The surface this nanobody covers is a mostly helical patch on a DUF7793 domain-containing protein from Flavobacteriaceae. It offers tyrosine rings, methionine and valine to lean against, with charged side chains scattered among them. All structures and binding changes described here come from computation, and none was measured in the lab.

Target sequence: MKKSFENSYATYSLVNNILCVSYKKGQLITLPAAKKIVSDRLRLQDHISLPVLCNISDFQYANYAARNYLAHTGSLLTQAVAIVCADIEQQSMSTYFIDVCVPSVPTRVFLDEPSAFQFLHNYKKVRL

Starting nanobody: EVQLVESGGGLVQAGGSLRLSCVASGIIRMHFDWAWYRQPPGNERDWVATIDNTNQQGADSVKGRFTVSRDNAKNTLYLQMNSLEPEDTATYYCWDWFHAIWGQGTLVTVSS

Residues are numbered sequentially along each chain, not by an antibody scheme. At the start, the binder's CDR1 reaches the target's Y61, on a loop, and R67 and Y96, on helices. CDR2 meets Y64 and Y96, CDR3 spreads from Y61 across to E89, S92 and M93, and the framework touches Y96, D99 and V100. Every substitution is in the binder, and each mutant is compared with the working design, the best one so far.

W97G removes a CDR3 tryptophan that lies against the target's F59, Y61, R67, M93 and Y96 and hydrogen-bonds to the Q60 backbone. The mutant is predicted to bind more tightly and becomes the working design. Glycine only grazes Y61 and M93, but the binder's F98 now packs on Q60 and Y61, and its A100 reaches M93. Losing the bulky ring probably lets the rest of the loop settle against the target.

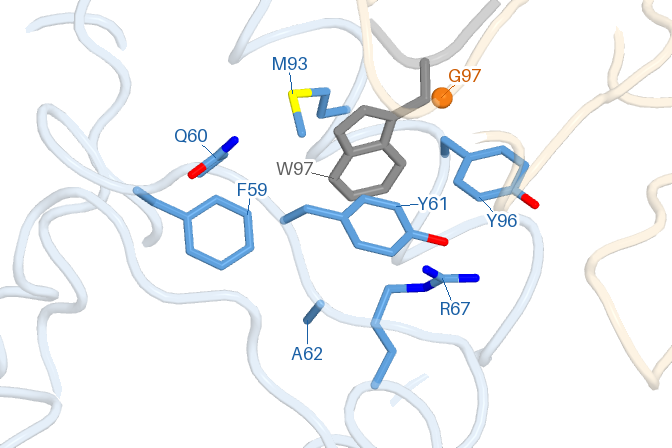
W97G near the target's Y61, R67, M93 and Y96, with the old side chain gray, the new one orange and target residues blue. Throughout, dashed lines are the polar contacts of just the one model drawn; a bond that most other predictions lack is treated as absent in the text.

F32G+N55T+Q57T takes away a CDR1 ring resting on the target's Y61 and changes two CDR2 amides lying against Y64. This is expected to reduce affinity sharply, and no reliable binding mode emerges. Packing on both tyrosines may suffer, though no single substitution can be blamed.

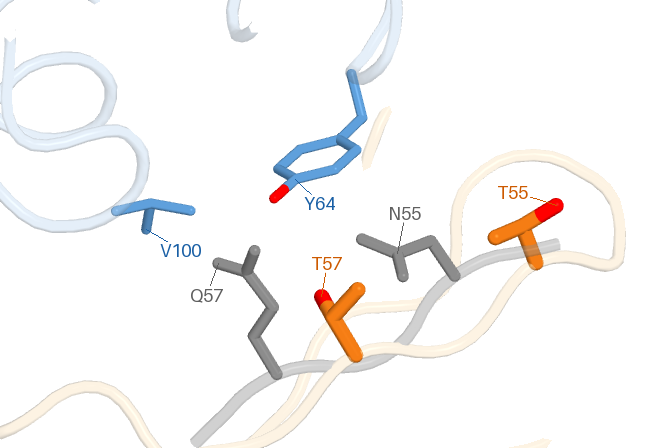
Q57T and N55T beside the target's Y64 and V100.

F32S+D33P+N55K revisits the binder's F32, on the target's Y61, and N55, on Y64. It also replaces D33, which hydrogen-bonds to Y61 and Y96, packs on Y96 and forms a salt bridge with R67. The predicted effect is positive, and all three substitutions are carried forward.

The new S32 hydrogen-bonds to Y61, P33 packs on Y96 and K55 lies against Y64. Meanwhile the binder's D52 takes over the R67 salt bridge and a hydrogen bond to Y96, and also packs on Y64. Some contacts go: the binder's Y37 loses its bond to D99, Q57 eases off Y64, and F98 leaves Q60. An aspartate in CDR2 may be better placed to serve the arginine than one in CDR1, but the credit belongs to the set.

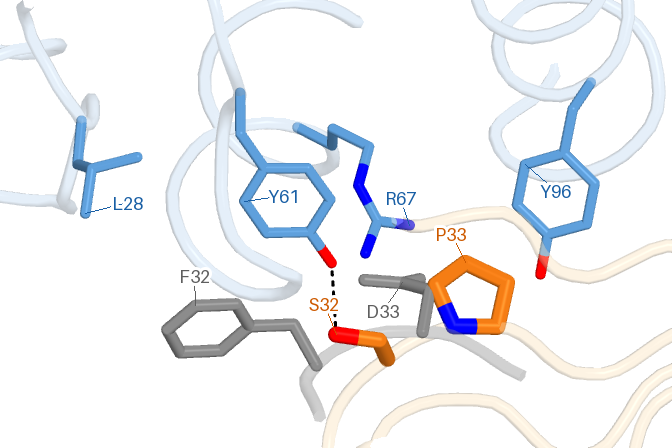
D33P and F32S with the target's L28, Y61, R67 and Y96.

N53V+K55L+A100N puts hydrophobic side chains at two CDR2 positions touching the target's Y64, and an amide in place of the CDR3 alanine against E89 and M93. The combination is predicted to be strongly deleterious, leaving the binder without a dependable placement. Asparagine may fit poorly against methionine, or CDR2 may need its polar residues.

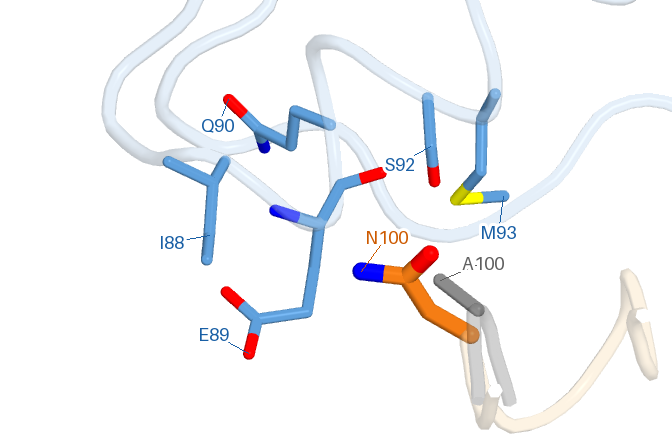
A100N overlaid on the earlier design's pose, near the target's E89, S92 and M93.

In S32D+T50L+Q57A, the binder gives up the serine bonded to the target's Y61, a CDR2 threonine that packs on and hydrogen-bonds to Y96, and a glutamine that just brushes Y64 and V100. Predicted binding is much weaker, and the model cannot settle on a complex. Leucine has no hydroxyl to offer Y96, which is one possible cause.

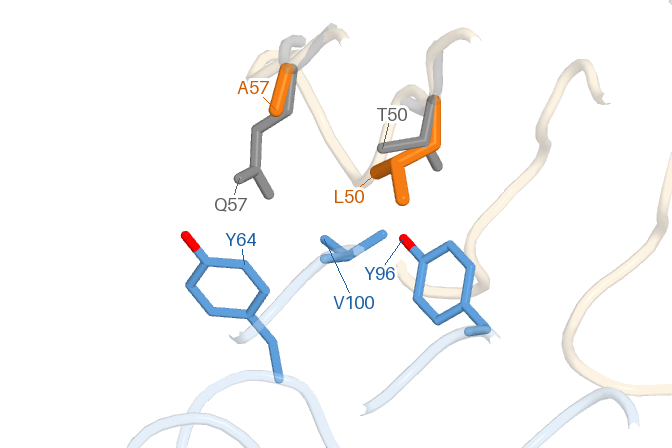
T50L and Q57A superimposed on the earlier pose, with the target's Y64, Y96 and V100.

F98Y adds a hydroxyl to the CDR3 ring that packs on the target's Y61. Small as it is, the substitution is expected to reduce affinity greatly. The tyrosine still meets Y61, and the binder's H31 gains a backbone hydrogen bond there, but S32 trades its own bond for simple packing. Farther away, D52 loses its bond to Y96 and N53 leaves Y64. The extra atom seems to shift how the whole binder sits.

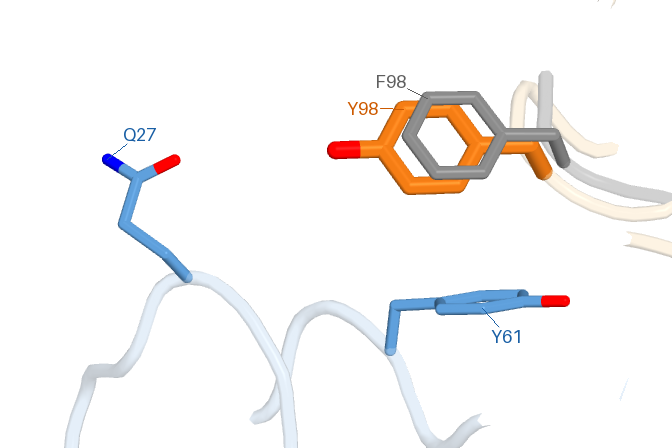
F98Y next to the target's Q27 and Y61.

G97R puts a long, charged side chain where CDR3's glycine scarcely touches the target's Y61 and M93. The predicted effect is strongly negative, with no trustworthy docked structure. Arginine would refill the space vacated by tryptophan and bring positive charge near the target's R67, and either could be costly.

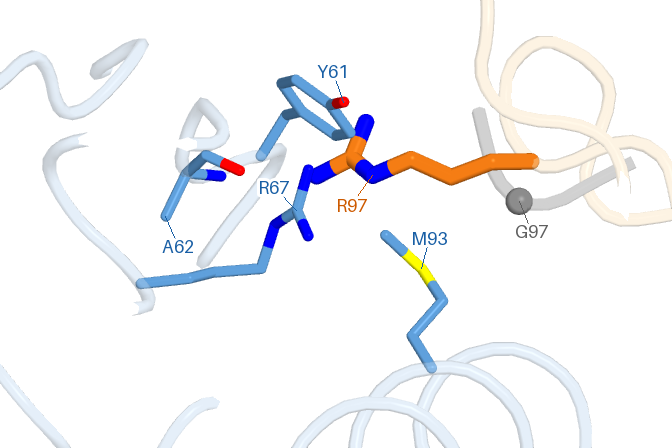
G97R placed on the earlier design's pose, among the target's Y61, A62, R67 and M93.

S32I swaps the CDR1 serine that hydrogen-bonds to the target's Y61 for a branched hydrophobe. It is predicted to be about neutral, so the working design keeps serine. Isoleucine makes only glancing contact, while the binder's H31 picks up a backbone hydrogen bond to Y61. That may compensate, and it suggests the serine's bond is replaceable.

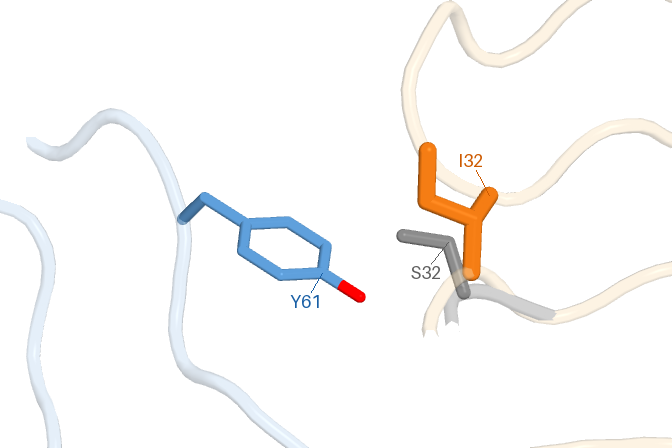
S32I beside the target's Y61.

F98W enlarges the CDR3 ring lying on the target's Y61. This mutant is predicted to bind far more weakly. Tryptophan keeps Y61 and also reaches L28, yet the binder's S32 loses its bond to Y61, and D52 loses both its packing on Y64 and its bond to Y96. As with tyrosine, a bigger ring appears to disturb contacts elsewhere.

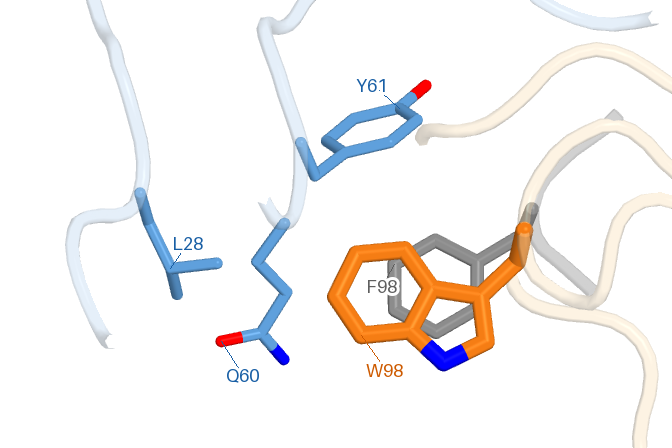
F98W with the target's L28, Q60 and Y61.

T50Y+K55I+G97Y replaces the binder's threonine bonded to the target's Y96, its lysine on Y64 and the glycine near Y61 and M93. A large drop in affinity is expected, and the binder's position becomes uncertain. Two new rings could crowd the area around Y96, although their effects cannot be separated from the isoleucine's.

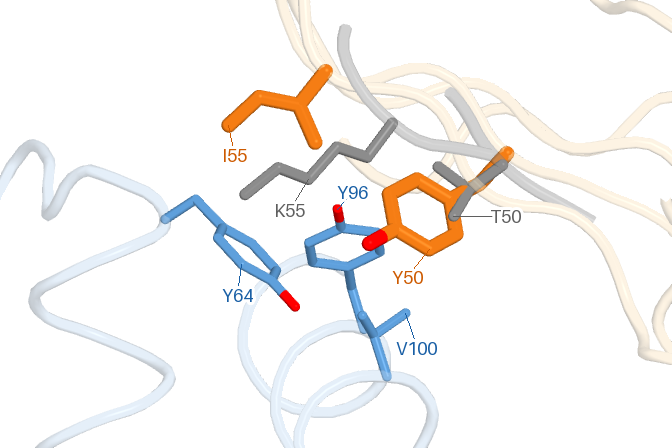
T50Y and K55I near the target's Y64, Y96 and V100.

D52L+T54K+A100N changes the CDR2 aspartate that engages the target's Y64, R67 and Y96, a nearby threonine with no consistent contact, and the alanine on E89 and M93. The predicted effect is severely negative, and no convincing complex forms. Losing the salt bridge is a plausible cause, but this mutant alone cannot show it.

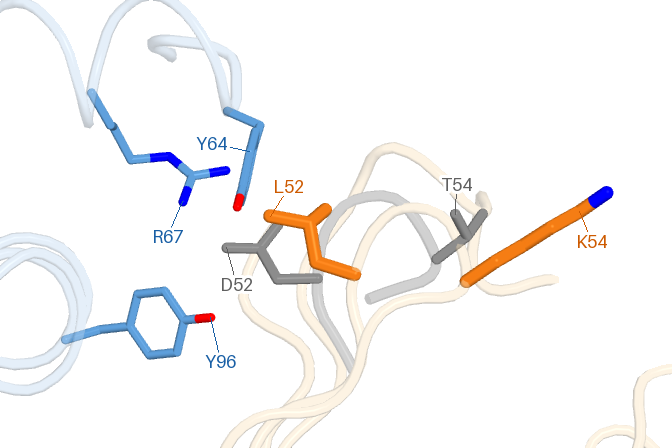
D52L and T54K laid over the earlier pose, with the target's Y64, R67 and Y96.

N53K lengthens a CDR2 residue that packs on the target's Y64 and gives it a charge. On its own it is predicted to be highly deleterious, yielding no reliable pose. The asparagine's modest contact does not explain so large an effect, though it might also help shape the loop.

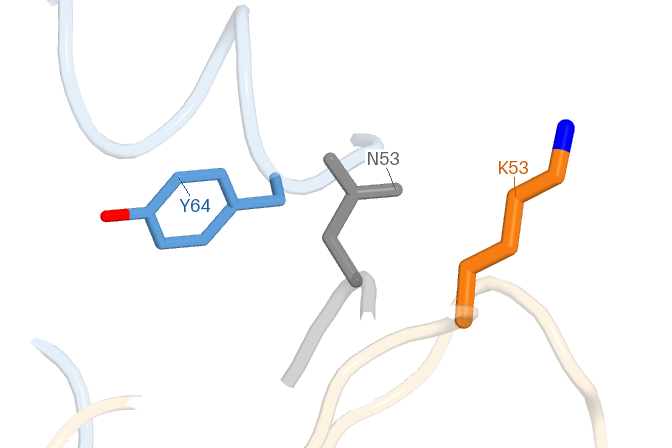
N53K beside the target's Y64.

P33L+D52N+F98L alters the binder's proline on the target's Y96, neutralizes the aspartate paired with R67, and removes the ring on Y61. The mutant is predicted to bind much more weakly, without a well-defined orientation. Asparagine resembles aspartate in shape but cannot form a salt bridge; the two leucines may contribute as well.

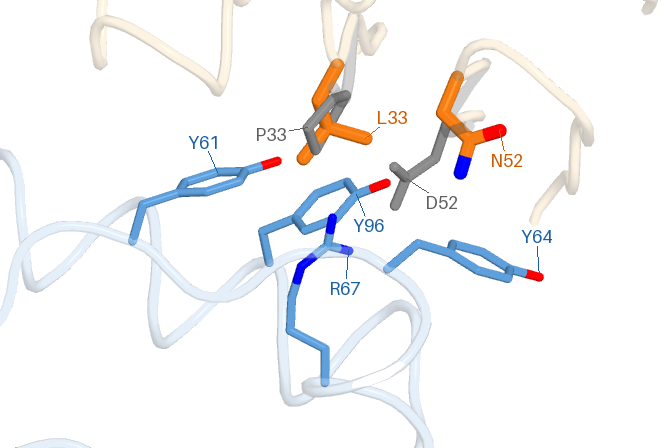
D52N and P33L set on the earlier design's pose, near the target's Y61, Y64, R67 and Y96.

D52L alone tests the aspartate that pairs with the target's R67, hydrogen-bonds to Y96 and packs on Y64 and Y96. Predicted affinity falls steeply, and no credible arrangement remains. Leucine can make neither polar interaction, so the carboxylate probably matters more here than packing alone.

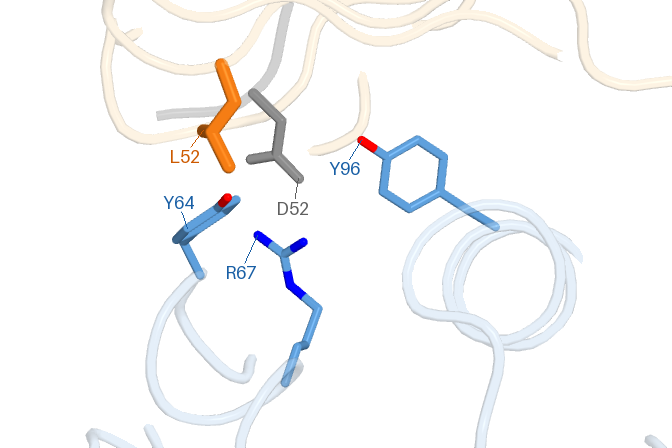
D52L overlaid on the earlier pose, with the target's Y64, R67 and Y96.

W95F shrinks the CDR3 tryptophan that rests on the target's S92, M93 and Y96 and hydrogen-bonds to S92. It is expected to reduce affinity heavily, and the model finds no secure fit. Phenylalanine is still aromatic, but it covers less of the helix and lacks the ring NH, and both likely count.

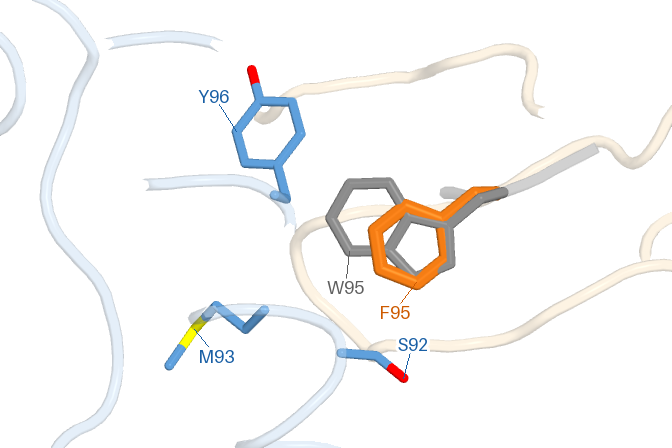
W95F against the target's S92, M93 and Y96.

D52I+N53A+F98I replaces the binder's partner for the target's R67, its asparagine on Y64 and its ring on Y61 with aliphatic residues. The prediction is strongly negative, with the binding mode unresolved. This fits the result for D52L, though the other substitutions could add to the loss.

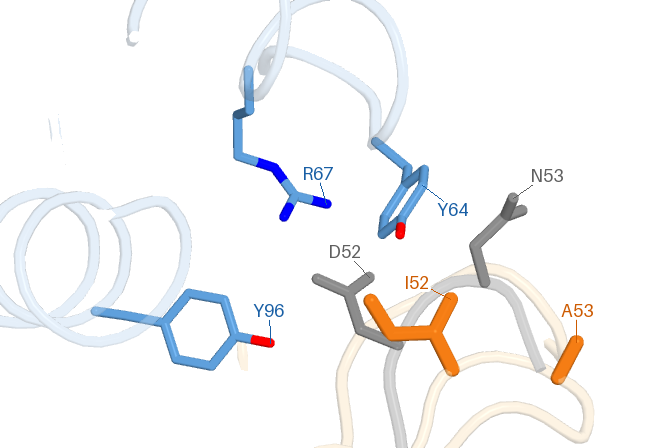
D52I and N53A superimposed on the earlier pose, beside the target's Y64, R67 and Y96.

S32W+A35L+F98I changes the binder's serine and phenylalanine that meet the target's Y61, plus a CDR1 alanine at the edge of Y96. Binding is predicted to weaken greatly, and no clear placement survives. Added bulk in CDR1 or the missing CDR3 ring could each be responsible.

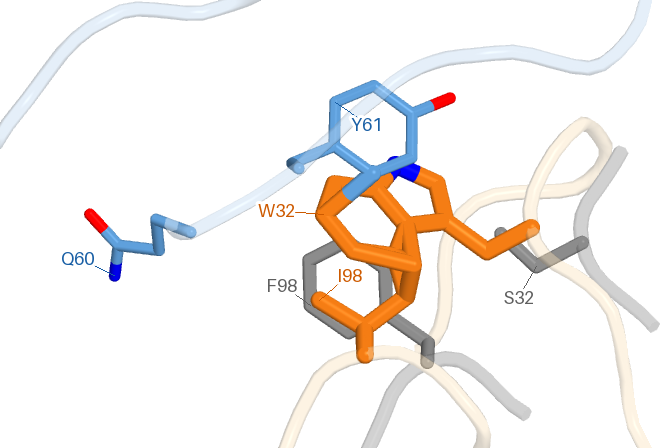
F98I and S32W near the target's Q60 and Y61.

D52L+N53F+H99A replaces the aspartate paired with the target's R67, the asparagine on Y64 and a CDR3 histidine with no lasting target contact. It is predicted to be very deleterious, again with no dependable structure. Since D52L does this unaided, little can be learned about its companions.

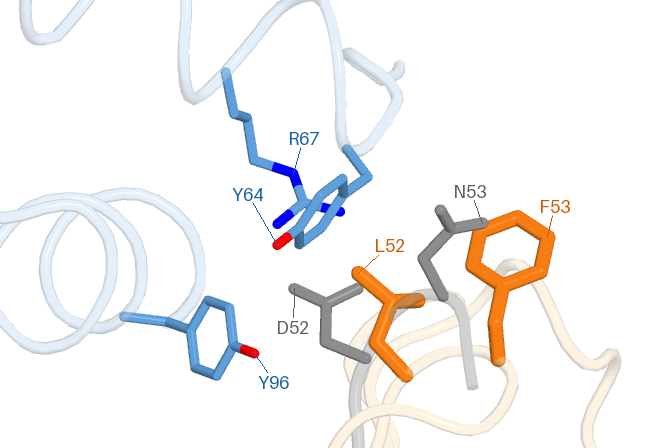
D52L and N53F placed on the earlier design's pose, with the target's Y64, R67 and Y96.

The best design overall is F32S+D33P+N55K+W97G. It is predicted to bind much more tightly than the starting nanobody, with moderate confidence in the modelled interface.

Final nanobody: EVQLVESGGGLVQAGGSLRLSCVASGIIRMHSPWAWYRQPPGNERDWVATIDNTKQQGADSVKGRFTVSRDNAKNTLYLQMNSLEPEDTATYYCWDGFHAIWGQGTLVTVSS

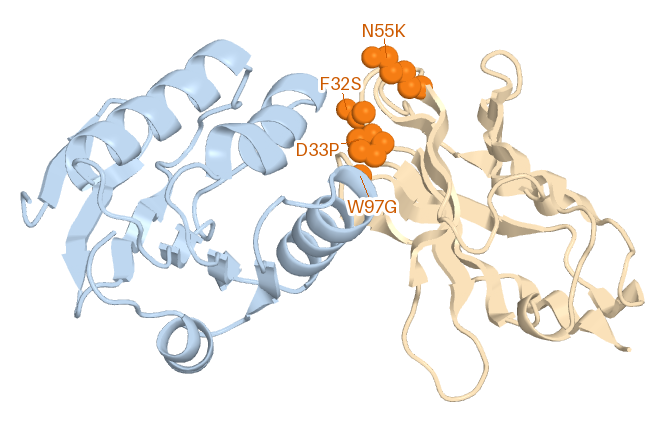
The whole final complex, with the target pale blue, the binder pale orange and side chains that differ from the start as orange spheres.

For this target, the predictions favor a tryptophan at binder position 95, covering the target's S92, M93 and Y96, and an aspartate at 52, paired with R67 and bonded to Y96. They prefer phenylalanine at 98, against Y61, over either larger aromatic, glycine at 97 over tryptophan or arginine, and asparagine at 53, on Y64, over lysine. Position 32 accepts serine or isoleucine.

The binder's P33 and T50 on Y96, K55 on Y64 and A100 on E89 and M93 are reasonable to keep, although none was tested alone. Its framework adds W47 against D99 and V100, and W102 against S92. The substitutions the predictions argue against most are those that add bulk at 97 or 98, shrink the ring at 95, or trade the carboxylate at 52 for a hydrophobic side chain.